# Changing a minibinder against an HTH gntR-type domain-containing protein

The target was an HTH gntR-type domain-containing protein from Actinomycetes.

Target sequence: MVKKTGQPAYLQIADDLRKQVHGGSLAPGSLLPSTAQLAEQYDASLSVVKMAVGILRNEGLLIGQQGKGVFVQDQEPSESEQLPAMDLVSEVMELRTAVQDLSERLARVESTLSERSDR

Starting binder sequence: SRMAERKARIIARKLRGLQRQFRDLERALQEYLDGDQGSPAGKRAARKVKRMAAKLRRDAERLRRELAVHEREVAAWVALQDFNERHGLPNN

All structures and effects on binding described here were computational predictions, not measurements.

## The middle of the two binder helices

Step 1 made the change A60G in the starting design, and its predicted effect on binding was null. Alanine in the binder's second helix only grazed target L102, as did glycine, so the missing methyl group probably mattered little. The starting design remained the running best.

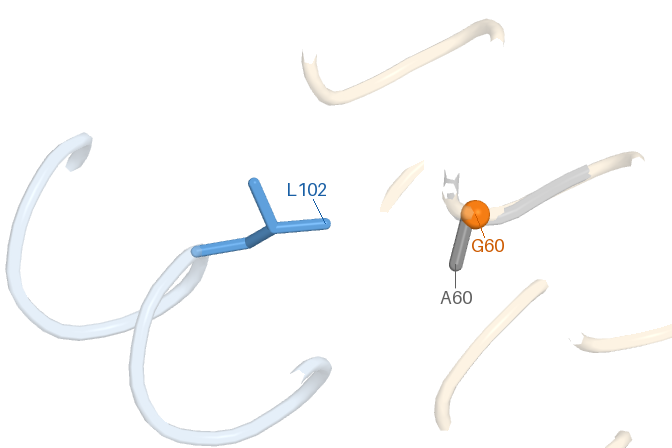
A60G beside target L102, with the old side chain in gray, the new in orange and the target in blue. In every panel, a dashed line is a polar contact in that particular model; the text follows the consensus of the predictions, so the two can differ.

Under L67M, in step 2, predicted binding was preserved, and the change was set aside. Methionine kept leucine's contacts with target L102, R105 and L106 and also reached V109, while binder E5 left target L113. Either hydrophobic side chain seemed to suit this patch.

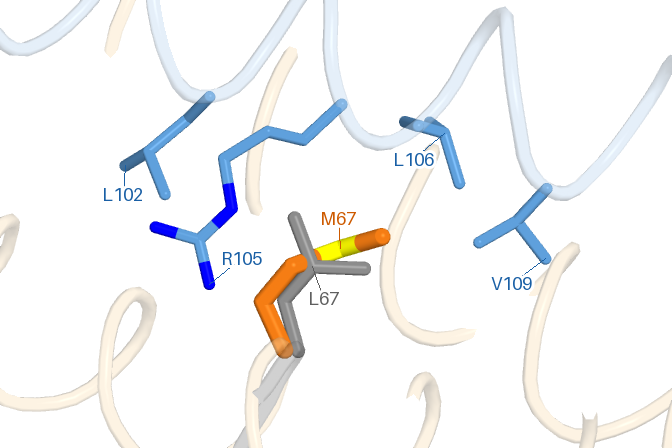
L67M with target L102, R105, L106 and V109.

Bearing L29V/R57K in step 3, the binder was expected to bind with about the same strength, and neither change was kept. The shorter valine retained target L88 but exchanged M51, V89 and V92 for Y10. Lysine still lay against target L95 but lacked arginine's salt bridge to E91, suggesting that the bridge was dispensable.

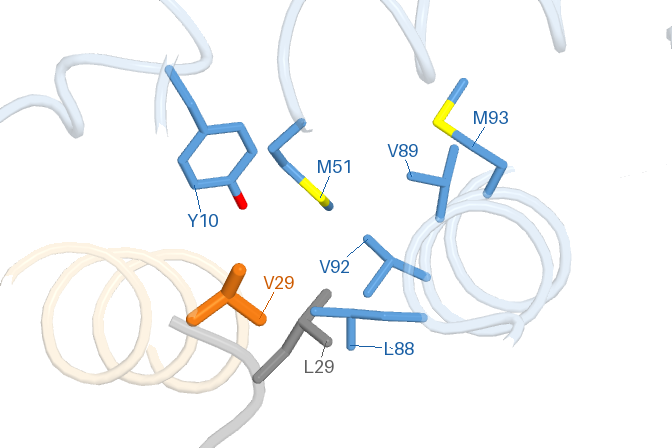
L29V with target Y10, M51, L88, V89, V92 and M93.

Step 4 evaluated L15M, and the computed call was neutral. Methionine added target V99 to leucine's contacts with L102, S103 and L106. Other binder residues gained packing on target V99 or lost it on L102 and L113, perhaps an even trade. Leucine stayed.

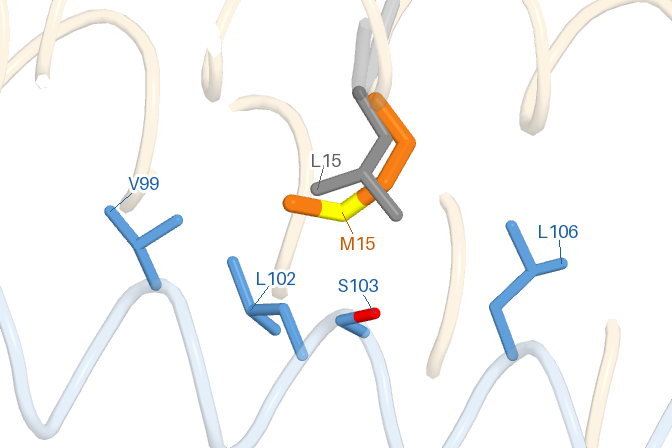
L15M with target V99, L102, S103 and L106.

## Toward the binder's connecting loop

The predicted effect of K50A, in step 5, was null. The binder's lysine had rested on target L88, which alanine scarcely reached, so that contact appeared to contribute little in this design. The running best was unchanged.

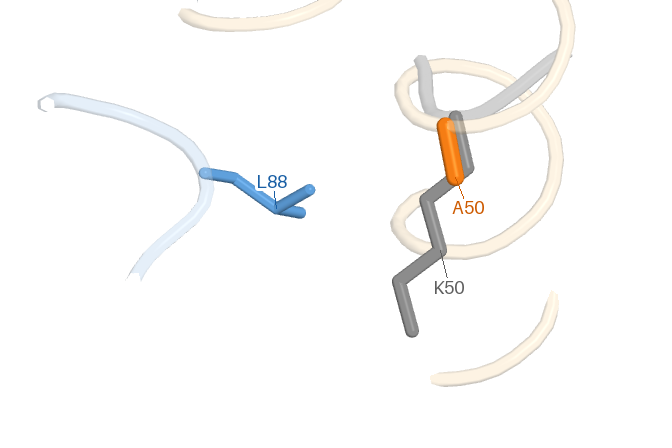
K50A beside target L88.

Modelled binding under L33Y/V78Y, in step 6, was preserved, and the pair was dropped. Binder Y33 kept target S47 and M51 but traded V89 for K50. At the far end, binder Y78 kept target R116, hydrogen-bonded to its backbone and added T112 and L113. Binder W77 meanwhile lost target L113 and R116, so one aromatic ring may simply have displaced another.

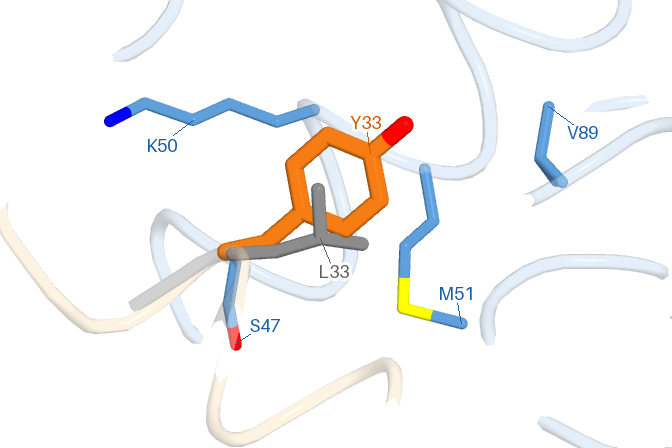
L33Y with target S47, K50, M51 and V89.

With K50R in step 7, the binder was predicted to bind about as strongly as before. Arginine, like lysine a long chain with a positive tip, lay against the same target L88. A distant hydrogen bond from binder Q81 to the backbone of target R116 disappeared. Lysine was retained.

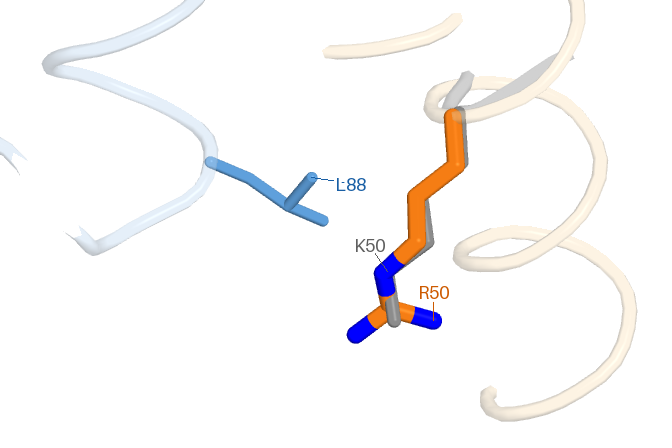
K50R beside target L88.

Step 8 evaluated R57P, and the computed call was favorable, making this the running best. Proline kept the contact with target L95 and gave up the salt bridge to E91. Binder L18 and F22 gained packing on target V99 and L95, respectively, binder E26 switched from target Y10 to a salt bridge with R96, and binder Q30 left target M51. Proline lacks a backbone amide hydrogen and often bends a helix, so it may have reseated the binder. Losing the old bridge was an unlikely explanation, since step 3 had lost it without benefit.

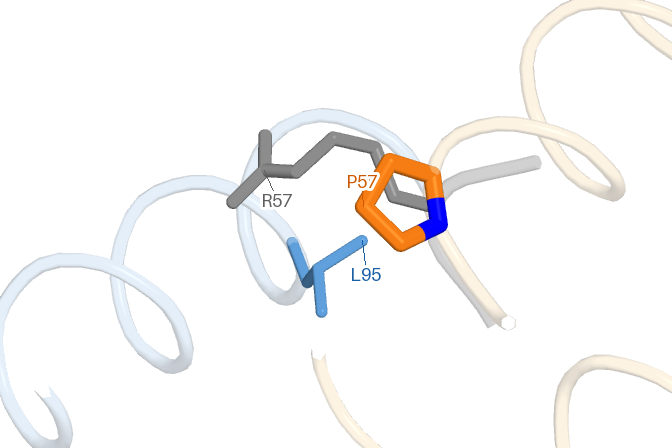
R57P beside target L95, with the old binder overlaid on the new pose.

For A46F/L56H, in step 9, the predicted effect was null, and the pair was not adopted. Where alanine had only brushed target L88, phenylalanine packed against P84 and L88, although binder K50 lost its own contact there. Histidine, like leucine, met target L95.

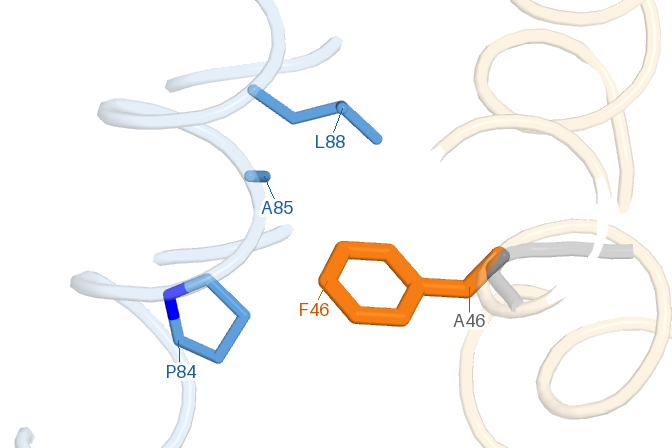
A46F with target P84, A85 and L88, with the old binder overlaid on the new pose.

Under D34E, in step 10, predicted binding improved, and the change joined R57P in the running best. Binder D34 had hydrogen-bonded to target S47 at the start but by now had no stable partner. Glutamate, one methylene longer, restored that bond and packed against target S47, K50 and M51. Binder Q30 also engaged target S47 and M51, and binder Y32 met target L83, although some packing was lost elsewhere. The extra reach probably helped, and an acid would suit the neighborhood of the target's positive K50.

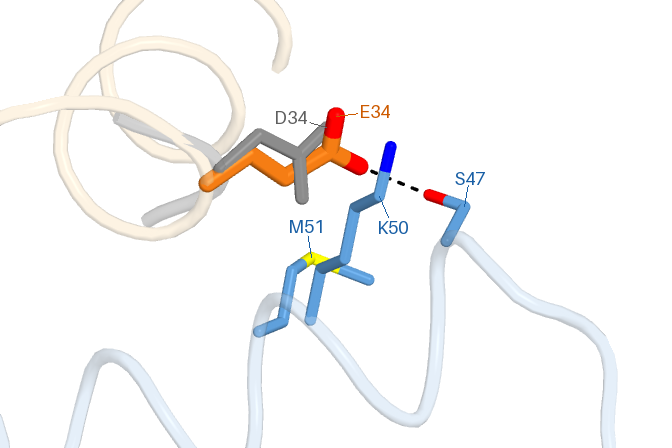
D34E with target S47, K50 and M51, with the old binder overlaid on the new pose.

Bearing A46F as the only change in step 11, the binder was expected to bind less strongly, so alanine stayed. In this running best, binder A46 lay against target L83. Phenylalanine met target L88 instead, and binder Y32 and V49 also lost L83. The ring seemed to disturb an arrangement that had not yet formed in step 9, although L56H had also been present then.

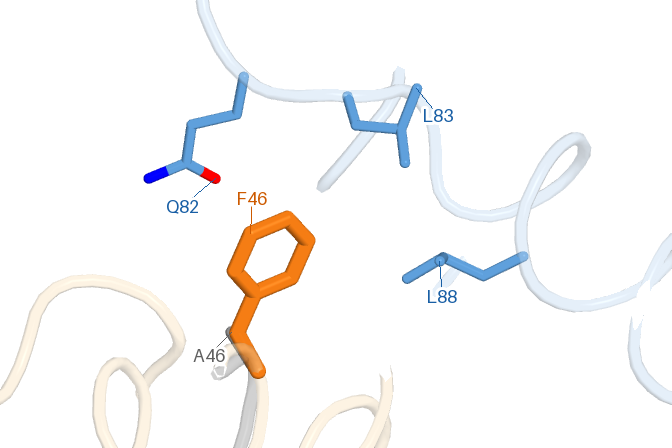
A46F with target Q82, L83 and L88.

## The first helix and the far end of the second

Step 12 evaluated E26D, and the computed call was neutral. The shorter aspartate still formed the salt bridge with target R96, so either acid apparently had enough reach. Glutamate remained.

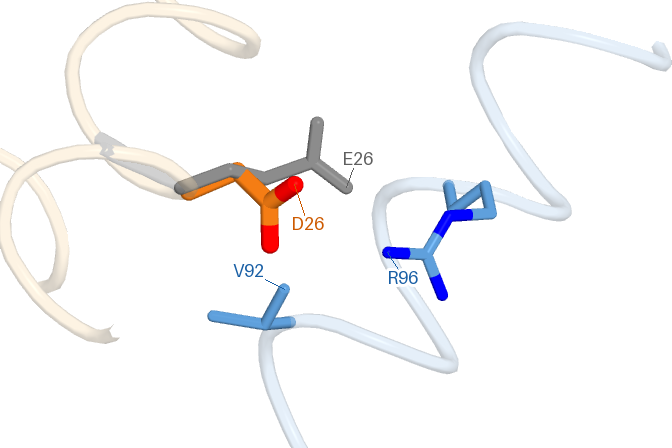
E26D with target V92 and R96.

The predicted effect of A8V/E34W, in step 13, was unfavorable, and both changes were discarded. Valine packed against target E110 and L113, which alanine had hardly touched. Tryptophan kept target K50 and reached T35, V53, R57 and V70, but left S47 and M51, and binder Q30 also lost its bond to target S47. The wider contact may not have repaid the lost hydrogen bonds, though neither change was tested alone.

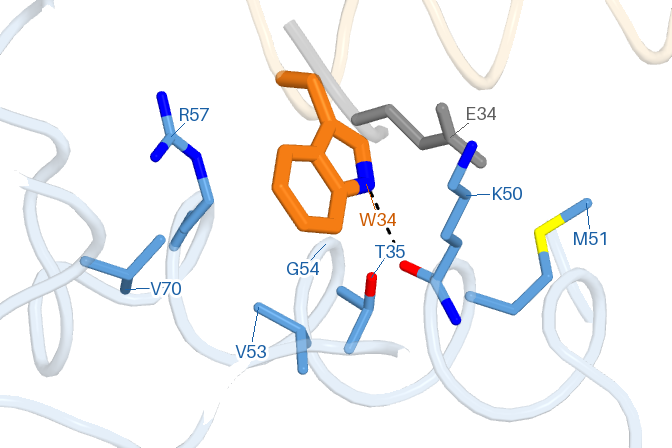
E34W with target T35, K50, M51, V53, G54, R57 and V70.

Modelled binding under E85D, in step 14, was preserved. Aspartate maintained the salt bridge to target R119, suggesting that length mattered little here, and binder E5 gained a hydrogen bond to target S117 without evident benefit. The change was not kept.

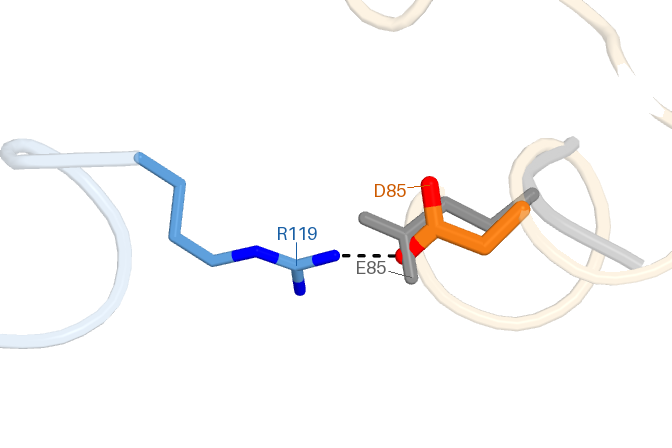
E85D beside target R119.

With F22H/L33N in step 15, the binder was predicted to bind less strongly, and the pair was rejected. Histidine kept target L95 and R96 and made hydrogen bonds to the target backbone, but lost phenylalanine's packing on V92. Position 33 exchanged packing on target M51 and I55 for a backbone hydrogen bond to target R57, and binder Q30 and E34 lost their bonds to target S47. Polar side chains probably suited these hydrophobic surfaces poorly, but the loss could not be assigned to either change.

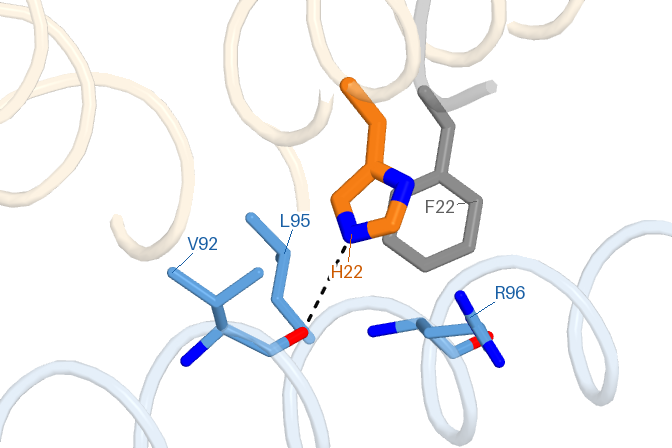
F22H with target V92, L95 and R96.

## Along the second helix

Step 16 evaluated Q81T, and the computed call was neutral. The smaller threonine kept a hydrogen bond to target R116 without glutamine's packing against it, which suggested that the packing added little. Glutamine stayed.

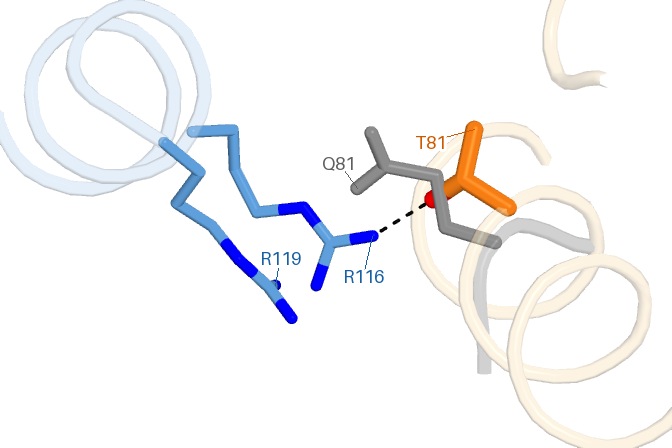
Q81T with target R116 and R119.

For L56H/V74I, in step 17, the predicted effect was favorable, and both changes entered the running best. Histidine retained target L95, while isoleucine, one carbon larger than valine, added target V109 to T112 and L113. Binder L15 and L29 regained target L106 and V92, respectively, and binder E5 bonded to target S117. Binder A4 and E5 left target L113, and binder E26 lost its salt bridge. Better filling by isoleucine was a plausible cause, since L56H had belonged to a neutral pair in step 9, but neither change was isolated.

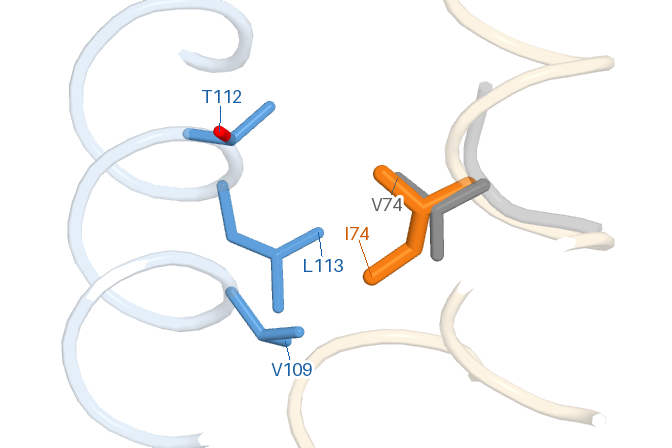
V74I with target V109, T112 and L113.

Under K50E, in step 18, predicted binding was impaired, and lysine was retained. Binder K50 now lay across target L83 and L88, whereas glutamate only skimmed L83. Because alanine and arginine had been tolerated earlier, the negative charge may have been responsible, or the lysine's packing may have come to matter more as the design changed.

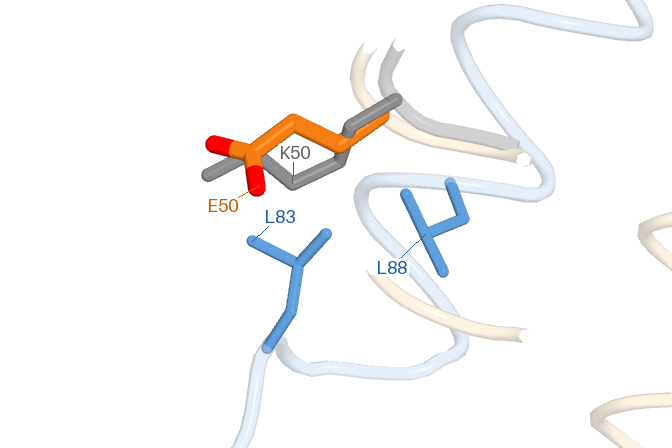
K50E with target L83 and L88.

## The interface as a whole

The best design overall carried D34E/L56H/R57P/V74I. It was predicted to bind far better than the starting design, and its interface was modelled with confidence.

Final binder sequence: SRMAERKARIIARKLRGLQRQFRDLERALQEYLEGDQGSPAGKRAARKVKRMAAKHPRDAERLRRELAVHEREIAAWVALQDFNERHGLPNN

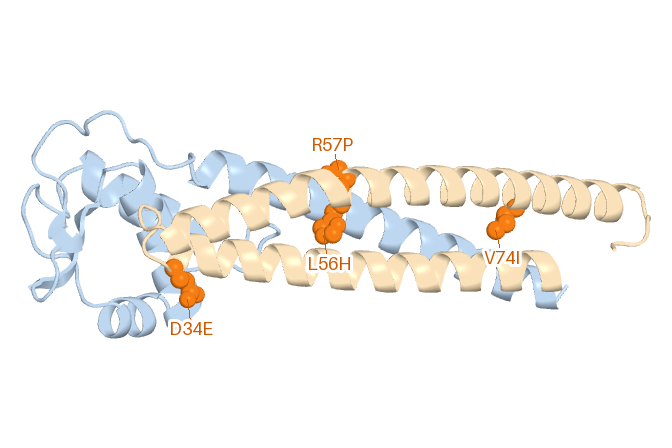
The whole final complex, with the target in pale blue, the binder in pale orange and the side chains that differ from the start as orange spheres.

The predictions favored a long hydrophobic face against the target helix from L88 to L113. Binder I11, L15, L18, F22, L25 and L29 supplied one side, and V49, L63, L67, I74 and W77 the other. Methionine was tolerated at binder positions 15 and 67. Proline was favored at 57, as was isoleucine at 74 together with histidine at 56.

Near the connecting loop, the predictions favored glutamate at binder position 34, sharing target S47 with binder Q30, beside a large side chain at 33 covering target M51. At the opposite end, binder E71, D82 and E85 paired with target R105, R116 and R119, and shorter polar or acidic residues served about equally at binder positions 81 and 85, respectively.

The predictions argued against phenylalanine at binder position 46 once target L83 was engaged, and against glutamate at 50. Less certainly, because the changes came in pairs, they disfavored added bulk at 8 and 34 and polar replacements at 22 and 33. New contacts alone were a poor guide to predicted binding, since a side chain often gained them while its neighbors lost theirs.